Shaping a minibinder for a Flavobacteriaceae aminotransferase

A phenylalanine set in a loop, between a serine and a lysine, is the landmark of this site on an aminotransferase from Flavobacteriaceae. The site also includes a loop bearing tryptophan and leucine, along with several helical segments. The binder is a helical miniprotein of 71 residues.

Target sequence: MNIKTDFNKYYFEINENGKTICKLTSDSNAIGKINYLGDSIEFKTKDKWWEKFQYSIIKNSETIGSINFNWLLDSIITINQKGLEKKYILKINSFKQEFNLYDDNKIHLLKYKKTKGNFSVFEISCEIIKQPEELIDLNELIIYTYYPAFLIMHGTLINQLNGGG

Starting binder sequence: MTEAEKREEEHLLRLSVLLMGRGILFGNDEPDTDGMYRAIRAELMRTASPGIDVDAIVALLRAAFEKERAQ

Modelled complex:
């Protein structure tokens, strides 16, 4: 899997075997929107600046999860599907230019690593370390867990903390 | 400034400098880490309210990144 990212356009696209399977689109009031296999997925933050580190994950107009950050900016992703709550932890290593995703049993699932590009336009490889449980689609998991990685990497623009779009 | 206002400002400044530092480190193949800490400290000195312990915030950031670097 290869993810092309462009901060100048507030944009990324997820590609599998050279084919784009989904892409982030944005409008002035929504933080992020992705259409995937007929489903509409949105990431929506609170309006108040002290709540900007809290995102709702909305699928087809239903809140199915959340993204929260601890003081080290590890991302805690909670997904509620089929009456079951699953938690994932995304950890950054900025020096290695990578993010690593773990489940709530500390099983390593995914690795995101910057492969080429500059500060604003770059590519990320997504390596599957272990397939997740069959409760969540792998591509959906990548969507829900790359978005917080994108936010963190974009975070050198303090606009996110000051209510910018 | 009340103690509550001070604690809230310290919390937001820590998050801001973490975002700034992570972006700089992640975005650059050969980051100038000492330059980064100096720039963050200078920005904190410019923007933080009097009574905010800027050096404590930078020390926490440095400790977090040194632990991350060692991994």

Every structure and every effect on binding described here comes from computation, not from measurement. Each variant is made from the best design so far, called the parent, and is compared with it.

Problem: What happens when R22E and L25F are made together in the binder's first helix?

Solution: The variant is a far poorer predicted binder. In the parent, Arg22 hydrogen-bonds to the target's Ser94 and Leu72 backbone and rests against its Ile92, while Leu25 meets target Ser94 and the landmark Phe95. The variant cannot be placed reliably on the target. Reversing the charge or adding a ring could each be responsible, and neither replacement is kept.

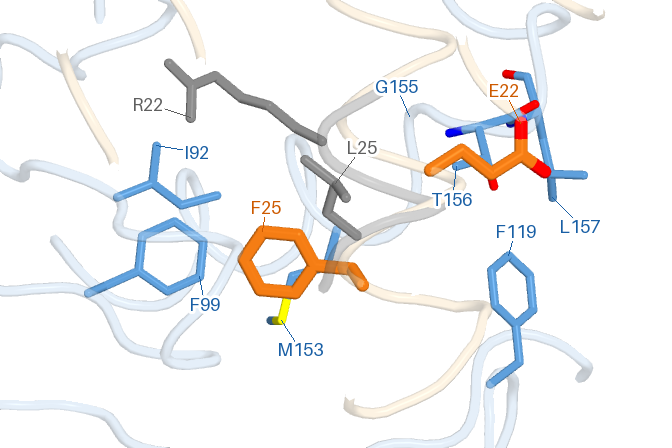
R22E and L25F are laid onto the parent's pose, with old side chains gray, new ones orange and target residues, including Ile92, Phe99 and Met153, blue. Only one of the repeated predictions is pictured each time, with dashes for its possible hydrogen bonds; only those that persist from model to model count as bonds in the text.

Problem: How does M20N, also in the first helix, affect the design?

Solution: The predicted effect is strongly negative, so the parent stays. Binder Met20 lies against target Ile158, and with asparagine no dependable binding arrangement emerges. A short polar amide is probably a poor substitute for a long nonpolar chain beside isoleucine.

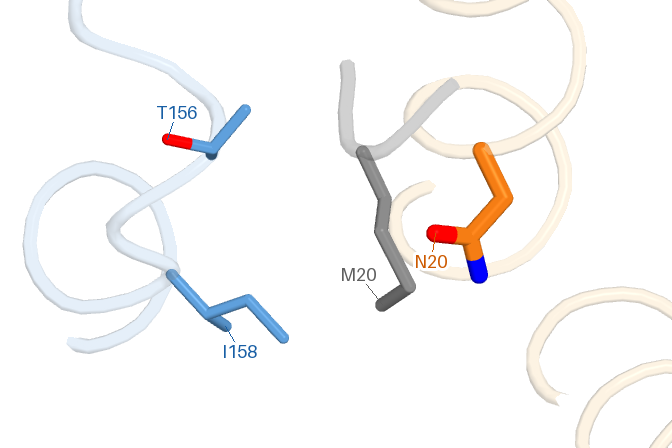
M20N is overlaid on the parent's pose beside target Thr156 and Ile158.

Problem: What does R69I do in the binder's third helix?

Solution: It underperforms badly in silico and is dropped. Binder Arg69 leans on target Phe95, whereas the variant's position on the target is uncertain. Arginine's long chain and flat end may cover an aromatic ring in a way that short, branched isoleucine cannot.

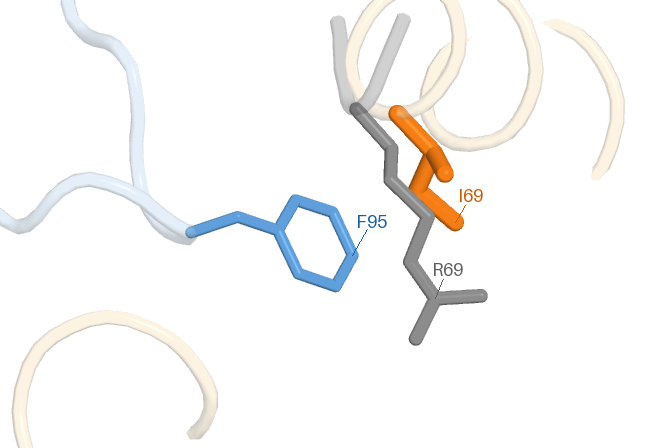
R69I is shown with target Phe95.

Problem: How does the binder fare when R22L and R69Y replace two arginines with uncharged residues?

Solution: It is expected to be a much weaker binder, and both arginines stay. No trustworthy complex is modelled. Leucine cannot make Arg22's side-chain hydrogen bonds to target Leu72 and Ser94, and tyrosine presents a different shape to target Phe95, but their shares of the loss cannot be separated.

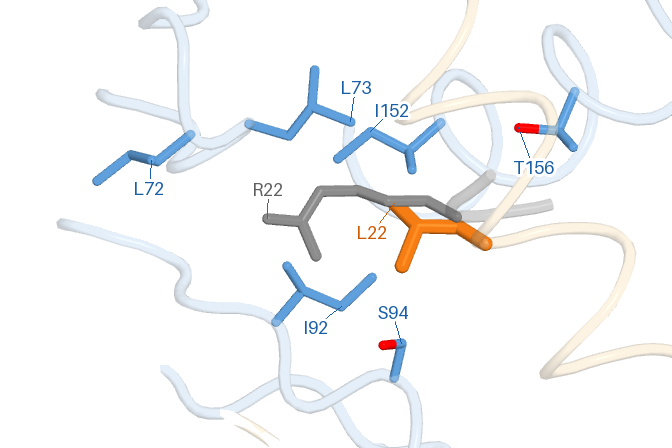
R22L appears among target Leu72, Leu73, Ile92 and Ser94.

Problem: What follows from T33L in the binder's second helix?

Solution: Predicted binding is about the same, and the parent is retained. Thr33 only grazes target Phe95, while leucine settles against it. Meanwhile binder Phe26 gains a backbone hydrogen bond to target Lys114 and loses contact with target Ile92, so gains and losses may cancel.

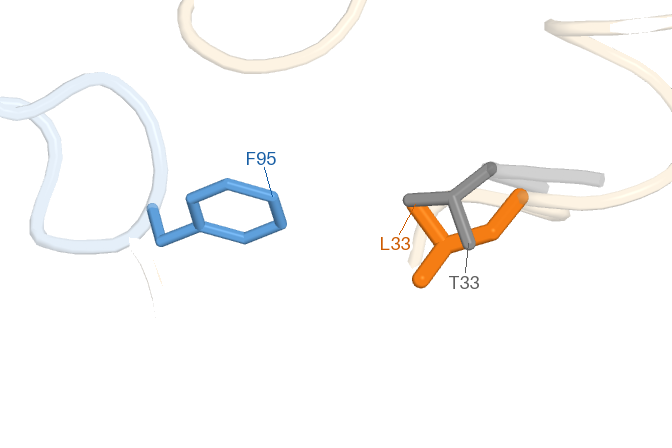
T33L is shown beside target Phe95.

Problem: What comes of pairing L19S in the first helix with D29Y in the loop after it?

Solution: The pair gives a much poorer predicted binder and is set aside. In the parent, Leu19 touches target Leu73 and Gly155, and Asp29 hydrogen-bonds to target Gln97. The variant has no clear placement. Serine may be too small, or tyrosine may upset the polar contact, or both.

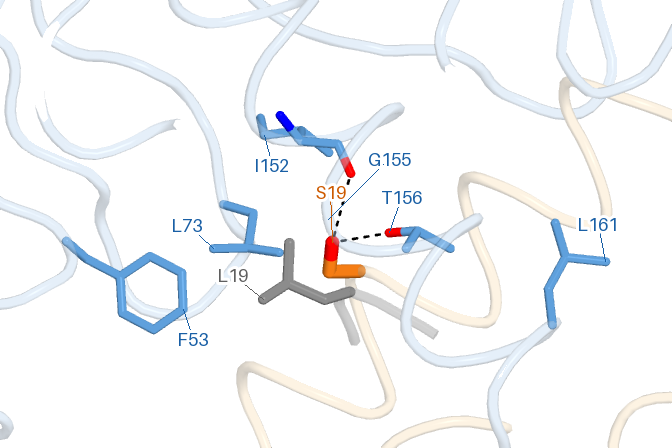
L19S is drawn with target Leu73, Ile152, Gly155 and Thr156.

Problem: G23F adds a ring to the first helix. What is the result?

Solution: The predicted effect is large and negative, so glycine remains. Binder Gly23 just brushes target Phe119 and Met153, and the variant finds no convincing fit. The helix probably passes too close to the target here to leave room for a ring.

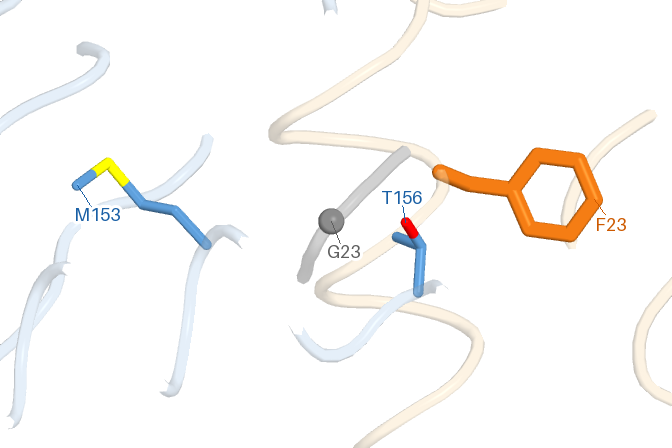
G23F is laid onto the parent's pose near target Met153 and Thr156.

Problem: What if L19E puts a negative charge in the first helix?

Solution: The variant performs about like the parent in silico and is not adopted. Glu19 keeps leucine's contacts with target Leu73 and Gly155, adds Ile158, and hydrogen-bonds to the target backbone at Leu157 and Ile158. Binder Ser16 also reaches target Ile158. These gains may merely repay the cost of partly burying a charge.

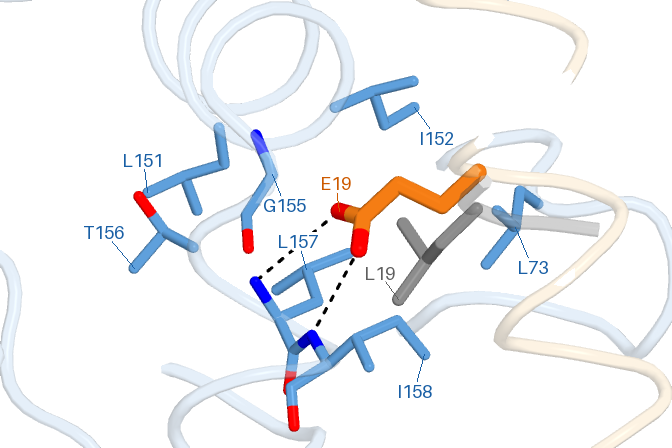
L19E is shown with target Leu73, Gly155, Leu157 and Ile158.

Problem: L15M swaps a branched side chain in the first helix for an unbranched one. How does it compare?

Solution: The variant is expected to be a stronger binder and becomes the parent. Leu15 touches target Phe53 and Trp71, while Met15 touches only Phe53, so the local contacts do not explain the gain. Farther along, binder Arg22 settles against target Ser94, and binder Leu25 and Phe26 gain backbone hydrogen bonds to target Gln97 and Lys114, respectively. Phe26 gives up packing with target Lys114 and Ile124, and binder Gly27 loses its backbone bond to Lys114. Flexible methionine may let the helix sit a little differently.

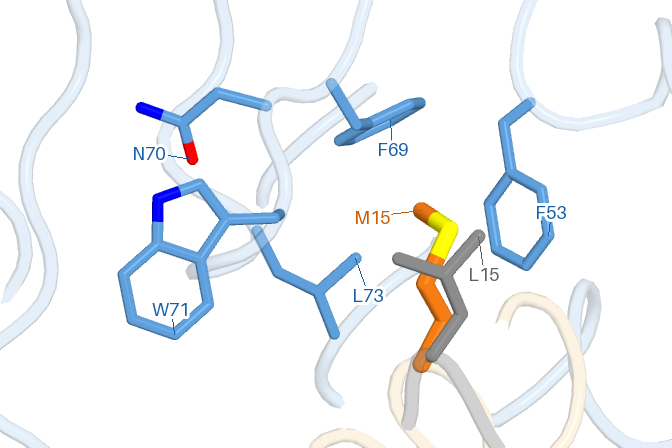
L15M appears with target Phe53, Trp71 and Leu73.

Problem: What is the effect of L60T in the third helix?

Solution: The predicted effect is neutral, and the parent keeps Leu60. Neither side chain is in steady contact with the target, which is probably why the exchange matters little here.

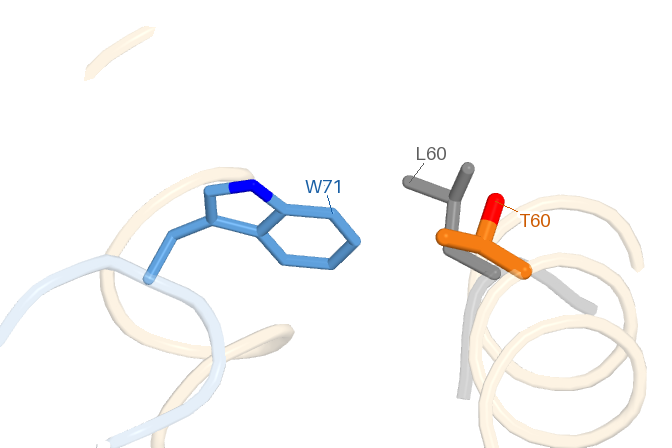
L60T is drawn with target Trp71.

Problem: How does T33L behave in a parent that carries Met15?

Solution: This time it outperforms the parent in silico and is carried forward. Leucine again turns a glancing contact with target Phe95 into nonpolar packing, now with no contact lost elsewhere. That difference may explain why the same replacement has two outcomes in two backgrounds.

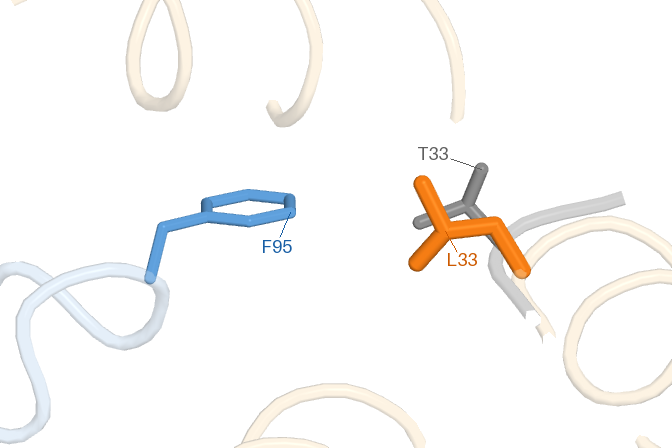
T33L is shown next to target Phe95.

Problem: What do L19K in the first helix and R69M in the third do together?

Solution: They make a poorer predicted binder and are not kept. In this parent, Leu19 touches target Leu73, Ile152, Leu157 and Ile158, of which lysine retains only Leu73. Met69 meets target Phe95 as arginine does, but binder Gln71 loses its backbone hydrogen bond to target Lys96. Either replacement could account for the decline.

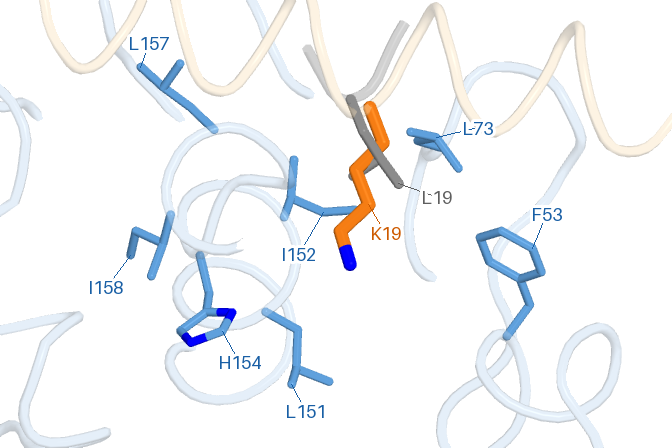
L19K sits among target Leu73, Ile152, Leu157 and Ile158.

Problem: L18A shortens a side chain in the first helix. What happens?

Solution: The predicted effect is positive, and this variant is the new parent. Alanine keeps leucine's contacts with target Leu72 and Leu73, while binder Met15, Leu60 and Ala64 all gain contact with target Trp71. Removing bulk appears to let the first and third helices close around the tryptophan.

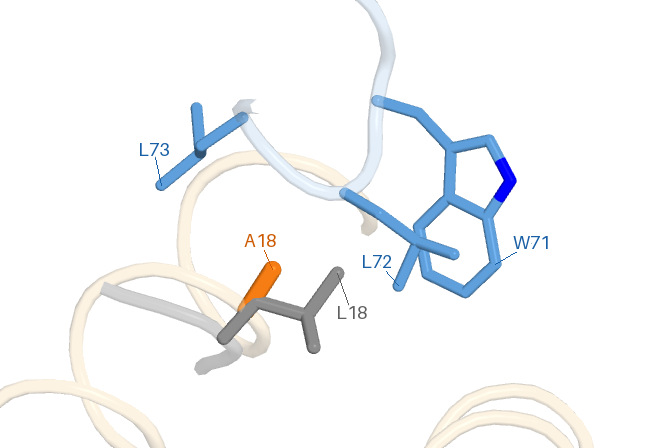
L18A is shown with target Trp71, Leu72 and Leu73.

Problem: How does the design respond to F65I in the third helix?

Solution: It is expected to be a far weaker binder, so Phe65 stays. Isoleucine still touches target Phe95, but the surroundings shift. Binder Arg22 loses its hydrogen bond to target Ser94, binder Leu25 its backbone bond to target Gln97, and binder Phe26 its contact with Ser94. New contacts from binder Met15, Phe26 and Glu68 to target Asn70, Lys114 and Ser94, respectively, do not compensate. Ring-against-ring packing may help align the binder with this loop.

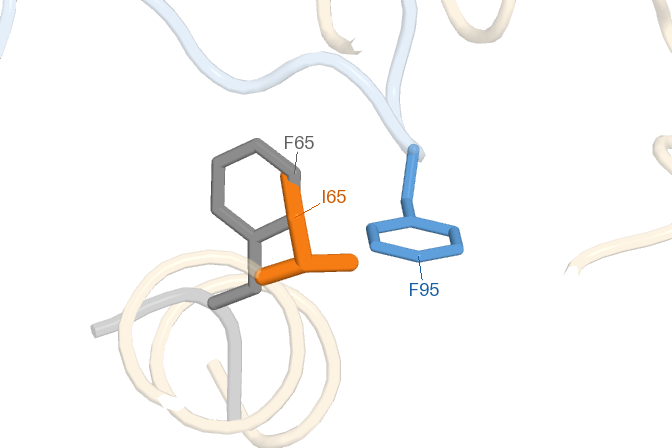
F65I appears beside target Phe95.

Problem: L19I exchanges leucine for its isomer in the first helix. What is the outcome?

Solution: The variant underperforms by a wide margin in silico and is discarded. Leu19 contacts target Leu73 and Ile152, whereas Ile19 meets target Ile158 with the binder docked differently. Since glutamate is tolerated here in an earlier parent, branching next to the backbone may matter more than hydrophobicity.

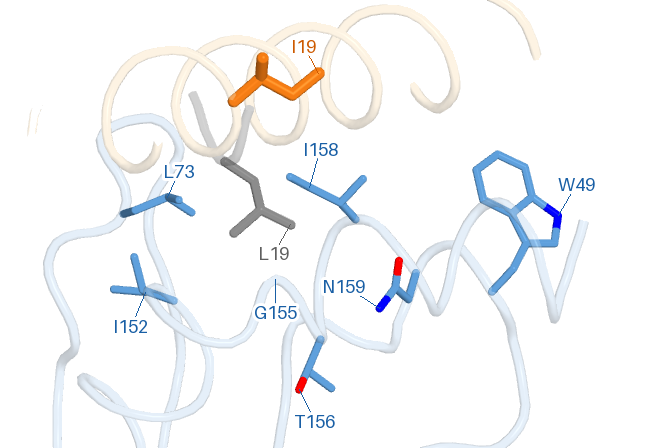
L19I is drawn with target Trp49, Leu73, Ile152 and Ile158.

Problem: What results from combining A18V in the first helix with L60T in the third?

Solution: The combination is a better predicted binder, and both replacements are kept. Val18 adds target Trp71 to alanine's contacts with Leu72 and Leu73, and Thr60 touches Trp71 as leucine does. Binder Met15 gains target Leu73, while binder Arg14 leaves Trp71 and binder Ala64 leaves Leu72. Valine may offer a useful intermediate size, but neither replacement is tested alone in this parent, so the credit belongs to the pair.

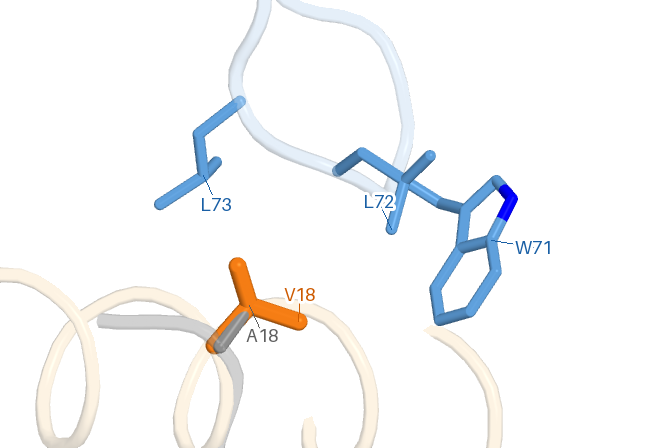
A18V is shown with target Trp71, Leu72 and Leu73.

Problem: F26H trades one ring for another near the end of the first helix. How does it fare?

Solution: The predicted effect is severely negative, and the parent stands. Phe26 nestles among target Ile92, Ser94, Gln97, Glu98, Phe99, Phe122 and Met153, with backbone hydrogen bonds to Gln97 and Lys114. With histidine the binder takes another position, where His26 touches target Phe7, Phe119 and Met153 and hydrogen-bonds to the Met153 backbone. The smaller, polar ring probably suits the largely nonpolar pocket poorly.

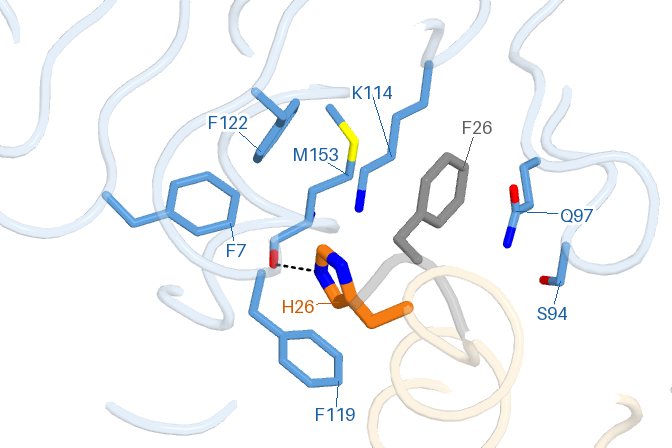
F26H appears with target Phe7, Gln97, Lys114, Phe119 and Met153.

The best design overall carries L15M, L18V, T33L and L60T relative to the start, and it is expected to be a far stronger binder, with a confidently modelled interface.

Final binder sequence: MTEAEKREEEHLLRMSVVLMGRGILFGNDEPDLDGMYRAIRAELMRTASPGIDVDAIVATLRAAFEKERAQ

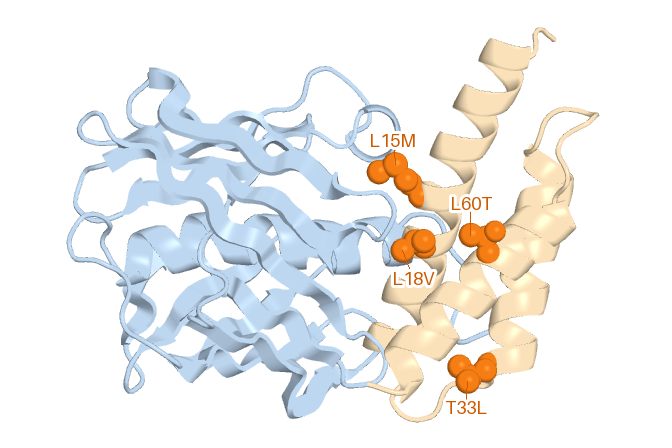
The whole final complex shows the target in pale blue and the binder in pale orange, with side chains that differ from the start as orange spheres.

The predictions favor a binder whose first helix carries most of the interface. They favor phenylalanine at binder position 26 for the pocket around target Ile92, Phe99 and Met153, and disfavor histidine there. Arginine at 22 supplies hydrogen bonds to target Leu72 and Ser94, and aspartate at 29 pairs with target Gln97 and Lys114, though neither is replaced on its own. Glycine is preferred to a bulky ring at 23, and methionine to asparagine at 20. Position 19 accepts leucine or glutamate, but isoleucine is best avoided.

Around target Phe95, the predictions favor an enclosure of binder Leu25, Leu33, Phe65 and Arg69, with isoleucine a poor substitute for either the ring at 65 or the long chain at 69. Around target Trp71, Leu72 and Leu73, they favor flexible methionine at binder position 15 and a nonpolar side chain smaller than leucine at 18, with valine doing best in company with threonine at 60. Across the site, the modelled preference is for side chains of matching size and shape, since nonpolar character alone is not enough.